# Side-chain replacements in a minibinder against a Chitinophagaceae histidine kinase

Target sequence: MKSLSITLPATPTIAPTGTTNNVSLYQLVDQLMNSFIPLAVNQHSFIINDVKETFQLHADEQVLAFVIGNLLNNAINCSHNACIRIEAESKPEGVQIRVRNNASNYYSTIAHGFSEVVAAARSLGGHINIYNQRHEGTVITFSMAA

Starting binder sequence: MEEEVEEVLEFFELMMEFVEENGEDSEEFKENLEEVEEEFKKNPKKFLSQFGKHMKAFKQQFQ

Modelled complex:
Amino acid sequence: MKSLSITLPATPTIAPTGTTNNVSLYQLVDQLMNSFIPLAVNQHSFIINDVKETFQLHADEQVLAFVIGNLLNNAINCSHNACIRIEAESKPEGVQIRVRNNASNYYSTIAHGFSEVVAAARSLGGHINIYNQRHEGTVITFSMAA
Amino acid sequence: MEEEVEEVLEFFELMMEFVEENGEDSEEFKENLEEVEEEFKKNPKKFLSQFGKHMKAFKQQFQ
């Protein structure tokens, strides 16, 4: 029986209509890391925030935090002795956020909890992709239109 | 800032040793940590806060 429950920040969302804001992605990830670094340390792993400090995107911050938190949670729980990196890139078609675990043991550890992440990503108008890549490990991407 | 940077560098060395003692496939992870350490050395301001959080969490869990 799976007993571990990752507590995402219980954000005091008081906007019942799902308001969108200009979000500093770097700061959002930095705040999430406060919750996830202890979990990563328990897996003998590191989380590195590679998001550019000036990176902004317009989104419902609460939903975005949920998506990113689930990407980190999945990477941490599926990794051991890993340097987990999160980064973001602006592309002509939109924004791409990538989480990679830099570990060579790929397949057997990825599928856990994935459907919840997909649903949250779709609520932002985006999608999730997962793949294994030599020298990057398992890479989970969240992409959305700008 | 210089003293805080040195603390983080010492933490990287401690972390590499700890993982080596507890890891089955530590060579890949050690190489990744060395890369992260080099990135820190090149841009300490960018990474100091986040790596300080790792150091604090490690000490709390493995003291």

The target was a histidine kinase from Chitinophagaceae, possibly a single domain of it. The site centred on its strand residues Phe46, Ile48 and Cys83, flanked by a helical stretch bearing Asp30, Asn34, Ile37 and Val41, and by loops bearing His44, Asp50, Asn81 and Ser104. The binder had 63 residues and three helices.

All complexes were modelled, and the effects on binding were inferred from computed interface scores rather than measured. Each variant was built on, and compared with, the best design so far, termed the reference.

## p.Gln50Trp

The replacement p.Gln50Trp, in helix 3, gave a large predicted loss. Glutamine had hydrogen-bonded to the backbone of target Asn49. Tryptophan lay against target Met33, Ile47 and Ile48 without that bond, and binder Lys53 lost its salt bridge to target Asp30. The bulky ring probably disturbed the seating of the helix.

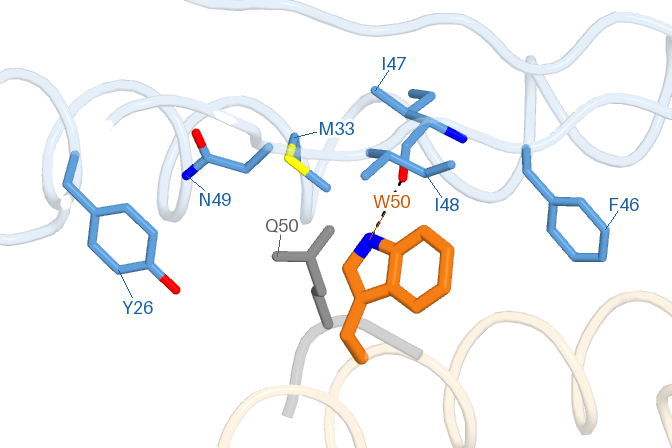
p.Gln50Trp near target Met33, Ile47, Ile48 and Asn49, with the old side chain gray, the new one orange and target residues blue. These views use one predicted model apiece and draw its polar contacts as dashes; the description keeps to bonds found in a majority of the models.

## p.Lys53Asn

The helix 3 variant p.Lys53Asn scored below the reference. Lysine had paired with target Asp30, hydrogen-bonded to Asn34 and rested on Ile37. Asparagine kept only the Asn34 bond, suggesting that length and positive charge mattered here.

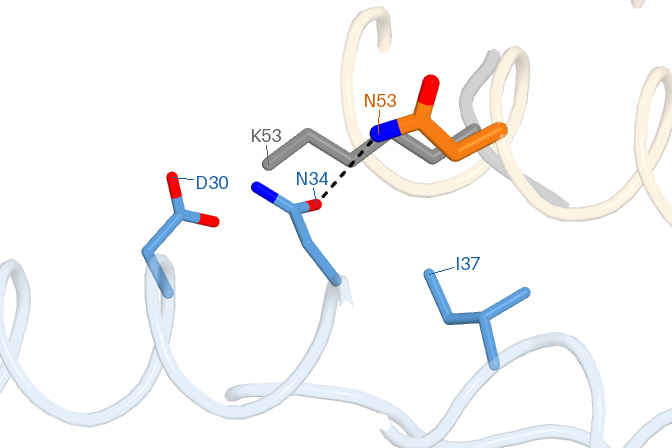
p.Lys53Asn beside target Asp30, Asn34 and Ile37.

## p.Phe29Tyr

In helix 2, p.Phe29Tyr was predicted to be advantageous and became the reference. The ring stayed against target Asn81, Ala82 and Cys83, while gaining contact with His44 and a hydrogen bond to its backbone. The added hydroxyl presumably supplied a polar anchor without sacrificing aromatic packing.

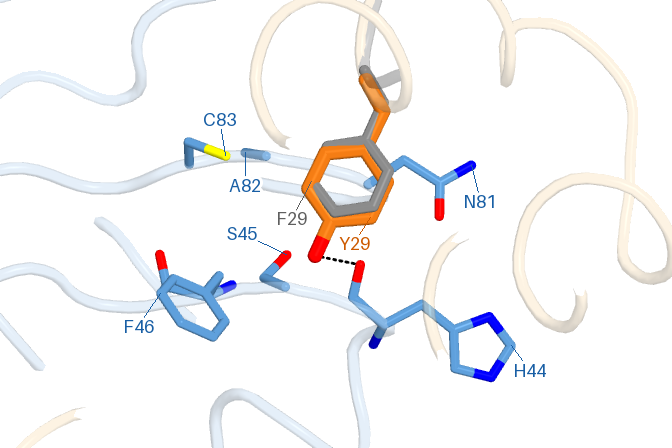
p.Phe29Tyr among target His44, Asn81, Ala82 and Cys83.

## p.Phe11Ile and p.Tyr29His

Together, p.Phe11Ile and p.Tyr29His scored far below the reference. In helix 1, isoleucine lost the contact that phenylalanine had made with target Phe46. Histidine hydrogen-bonded to the backbones of target His44 and Asn81 but no longer covered Cys83. Thinner hydrophobic packing may explain the result, although neither replacement was isolated.

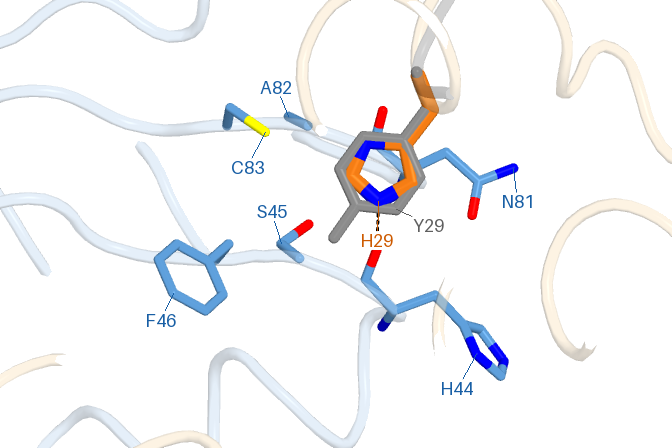
p.Tyr29His with target His44, Asn81, Ala82 and Cys83.

## p.Glu39Tyr and p.Ala57Ile

The combination of p.Glu39Tyr and p.Ala57Ile was predicted to be severely damaging. Binder Glu39, in helix 2, had formed a salt bridge with target Arg85, while Ala57, in helix 3, had only grazed target Ile37 and Val41. The variant could not be placed reliably on the target, so lost charge pairing and crowding remained conjectures.

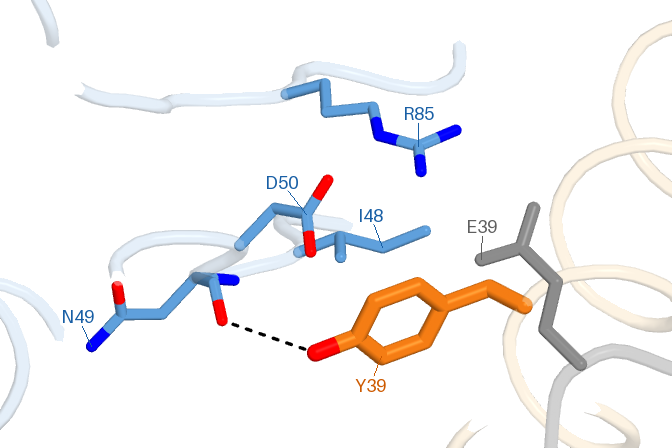
p.Glu39Tyr near target Ile48, Asp50 and Arg85.

## p.Leu33Ala

A predicted loss followed p.Leu33Ala in helix 2. Leucine had spanned target Phe46 and Cys83, whereas alanine reached only Phe46. A methyl group was probably too small to fill this hydrophobic space.

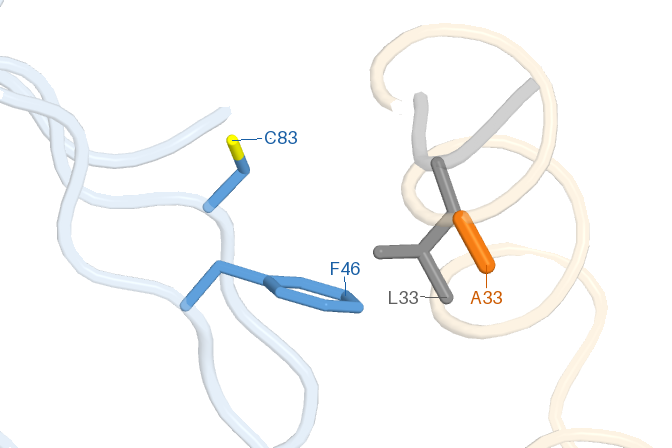
p.Leu33Ala beside target Phe46 and Cys83.

## p.Met15Glu

The helix 1 replacement p.Met15Glu was expected to reduce affinity. Packing against target Phe46 gave way to a hydrogen bond with target His44. That bond apparently did not repay the cost of exchanging a nonpolar side chain for a carboxylate beside an aromatic patch.

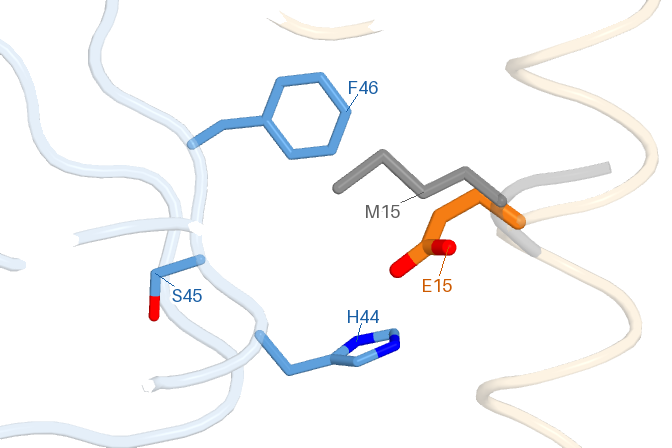
p.Met15Glu with target His44, Ser45 and Phe46.

## p.Phe18Lys

With p.Phe18Lys, also in helix 1, the design scored far below the reference. Phenylalanine had leaned on target His44. No dependable binding arrangement emerged for lysine, so contacts could not explain the size of the loss.

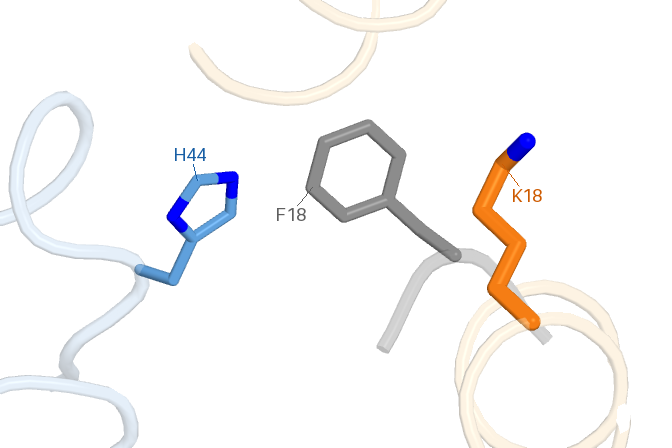
p.Phe18Lys beside target His44.

## p.Gln61Ile and p.Phe62Asn

At the end of helix 3, p.Gln61Ile with p.Phe62Asn was predicted to be tolerated, scoring about level with the reference, which was retained. Isoleucine traded a hydrogen bond to the backbone of target Pro38 for packing against that residue and still touched Val41. Asparagine lost phenylalanine's contact with target Val41. The effects may have offset each other.

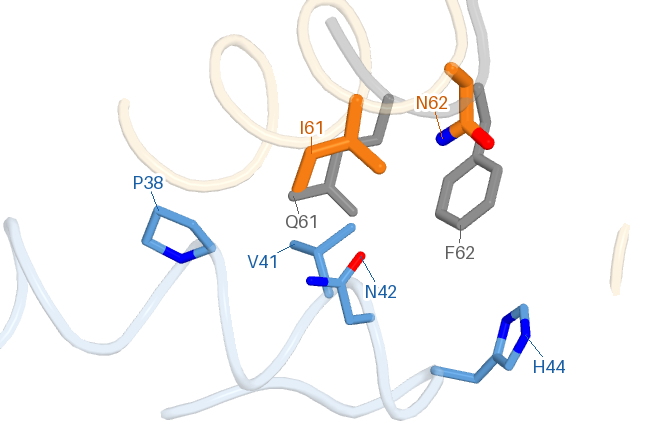
p.Gln61Ile and p.Phe62Asn near target Pro38, Val41, Asn42 and His44.

## p.Phe18Gly

The replacement p.Phe18Gly left the score essentially unchanged and was not carried forward. Glycine gave up the contact with target His44, while binder Phe58 settled against target Val41. The ring at position 18 thus seemed dispensable, and the earlier loss more likely reflected something lysine introduced, such as its charge.

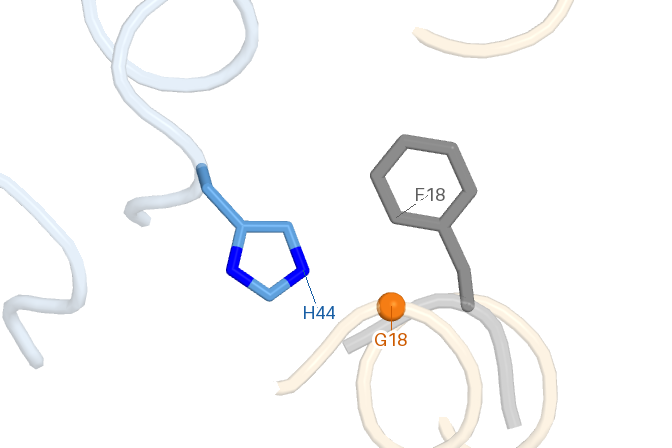
p.Phe18Gly beside target His44.

## p.Glu28Arg

In helix 2, p.Glu28Arg produced a large predicted loss. Glutamate had touched target Ala103 and hydrogen-bonded to the side chain and backbone of Ser104. Arginine turned instead to target Asn81 and Asn102, and binder Phe11 and Phe12 left target Phe46. Exchanging a hydrogen-bond acceptor for a longer donor appeared to shift the binder.

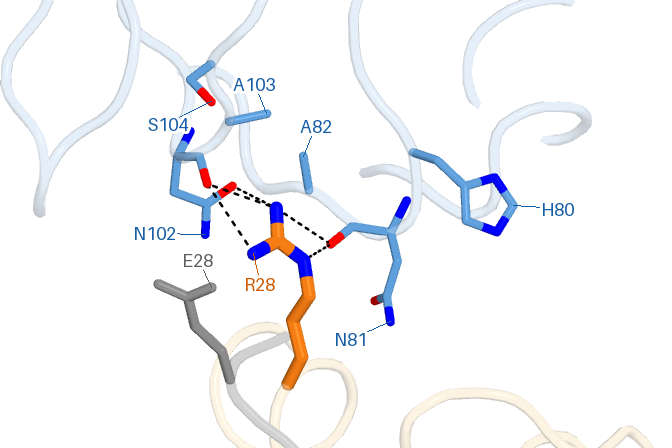
p.Glu28Arg among target Asn81, Asn102, Ala103 and Ser104.

## p.Glu39Ile

The variant p.Glu39Ile was markedly inferior by the score. Isoleucine reached target Ile48 but forfeited the Arg85 salt bridge, and binder Tyr29 withdrew from target Ala82 and Cys83. The ion pair seemed to outweigh any repulsion between glutamate and nearby target Asp50.

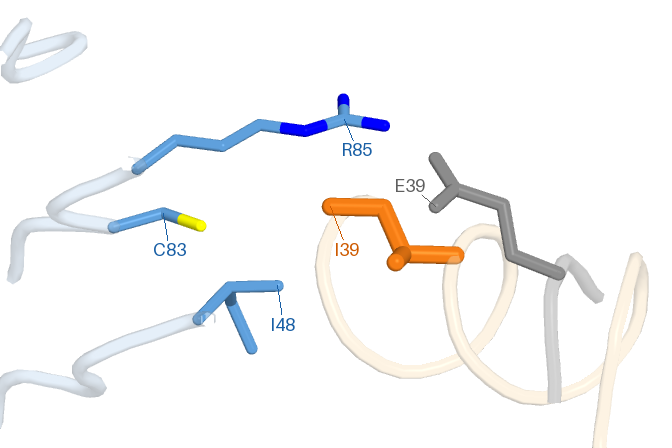
p.Glu39Ile with target Ile48, Cys83 and Arg85.

## p.Phe62Ser

The replacement p.Phe62Ser was predicted to be damaging. Small, polar serine lost the packing against target Val41. Asparagine had lost it too without a net penalty, but in that variant binder Ile61 may have compensated.

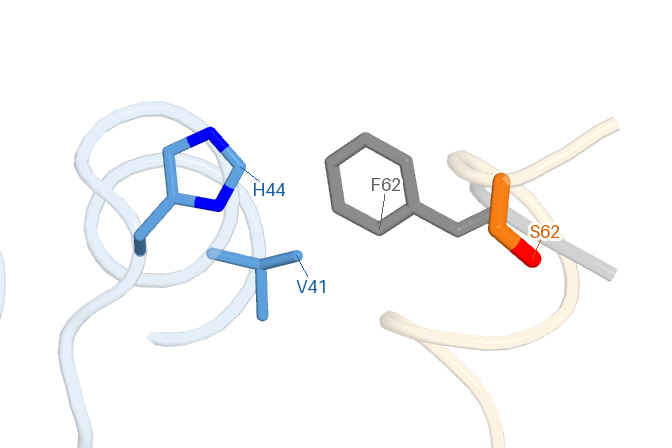
p.Phe62Ser near target Val41 and His44.

## p.Lys53Asn in the Tyr29 background

Applied to the reference carrying Tyr29, p.Lys53Asn was expected to reduce affinity sharply. Again the bond to target Asn34 survived, while the Asp30 and Ile37 contacts disappeared. Binder Glu28 also lost packing against target Ala103 and Ser104, which may have deepened the loss.

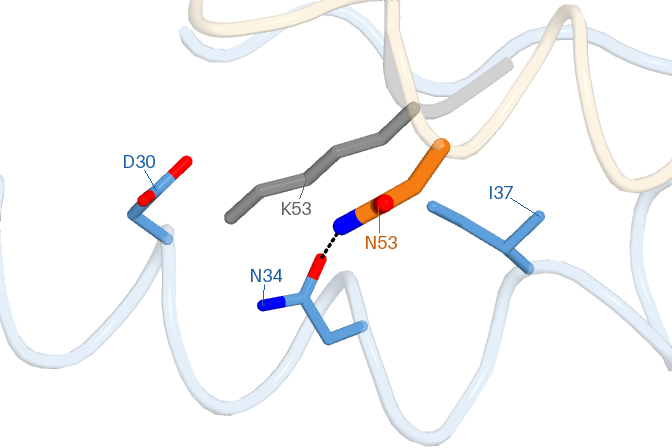
p.Lys53Asn with target Asp30, Asn34 and Ile37.

## p.Glu39Pro and p.Lys53Glu

Pairing p.Glu39Pro with p.Lys53Glu brought a large predicted loss. Both original residues had formed salt bridges, and no trustworthy complex was obtained without them. Proline may have distorted helix 2, and the new glutamate may have repelled target Asp30, but their contributions could not be separated.

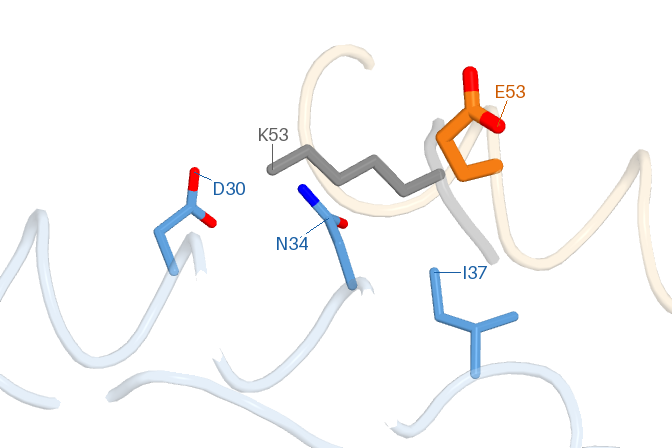
p.Lys53Glu near target Asp30, Asn34 and Ile37.

## p.Ser26Asp and p.Phe47Tyr

The variant combining p.Ser26Asp and p.Phe47Tyr scored above the reference and succeeded it. Both original residues had made only glancing contact. Binder Asp26, in a loop, now touched and hydrogen-bonded to target Asn81, while Tyr47, in helix 3, lay on target Ile48 and hydrogen-bonded to Asp50. Either or both could account for the predicted gain.

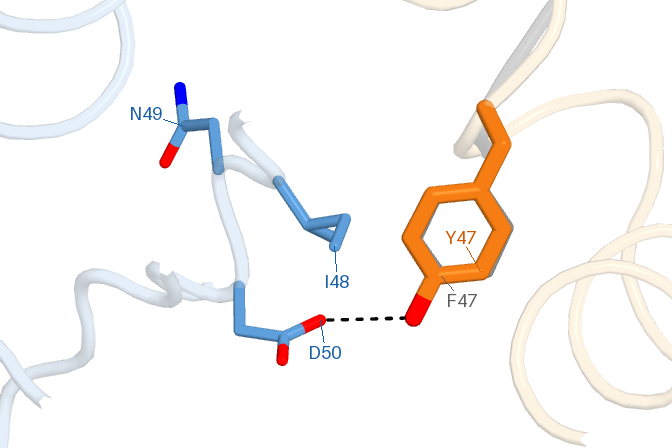
p.Phe47Tyr beside target Ile48, Asn49 and Asp50.

## p.Leu33Met

Against the new reference, p.Leu33Met was inferior by the score and was set aside. Leucine had rested on target Cys83, whereas methionine met Phe46, and binder Tyr29 lost its bond to the backbone of target His44. As alanine had also lost Cys83, leucine's branched shape seemed to matter beyond its hydrophobicity.

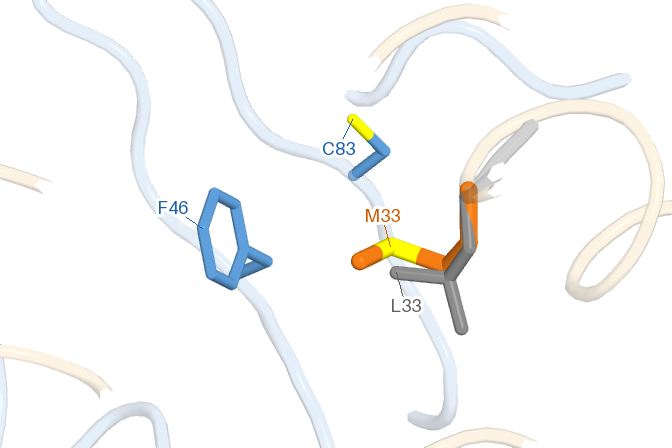
p.Leu33Met with target Phe46 and Cys83.

## The final design and the preferences of the site

The best design carried p.Ser26Asp, p.Phe29Tyr and p.Phe47Tyr. It scored above the starting binder, and its interface was predicted with confidence.

Final sequence: MEEEVEEVLEFFELMMEFVEENGEDDEEYKENLEEVEEEFKKNPKKYLSQFGKHMKAFKQQFQ

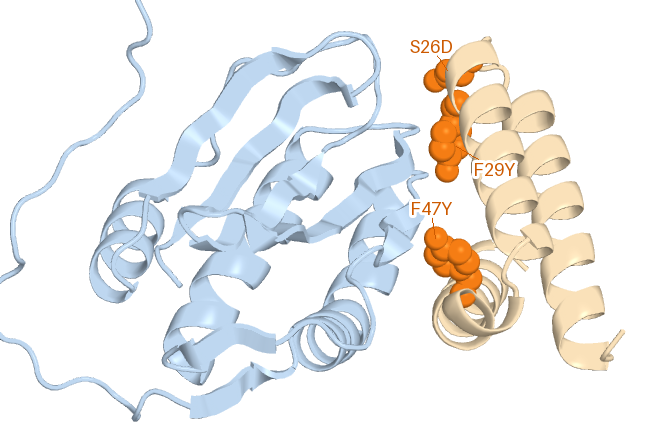
The final complex, with the target pale blue, the binder pale orange and side chains that differ from the start as orange spheres.

The predictions favored a hydrophobic centre. Binder Phe11, Phe12, Met15, Val36 and Phe51 covered the target's Phe46 and Ile48 patch, and Leu33 fitted against target Cys83. Binder His54, which was never varied, also met target Phe46 and bonded to the backbone of Ile47. Near the binder's end, some nonpolar cover for target Val41 appeared useful.

Around this centre, the models favored matched polar partners: Glu39 for target Arg85, Lys53 for target Asp30, Glu28 for target Ser104 and Gln50 for the backbone of target Asn49. Tyrosine at binder position 29 added a hydrogen bond while preserving packing, and Asp26 and Tyr47 were supported as a pair.

The predictions argued against removing the salt bridges of binder Glu39 or Lys53, and against alanine or methionine at position 33, tryptophan at 50, arginine at 28, glutamate at 15 and lysine at 18. New contacts tended to be favored where they left the central packing and these polar anchors in place.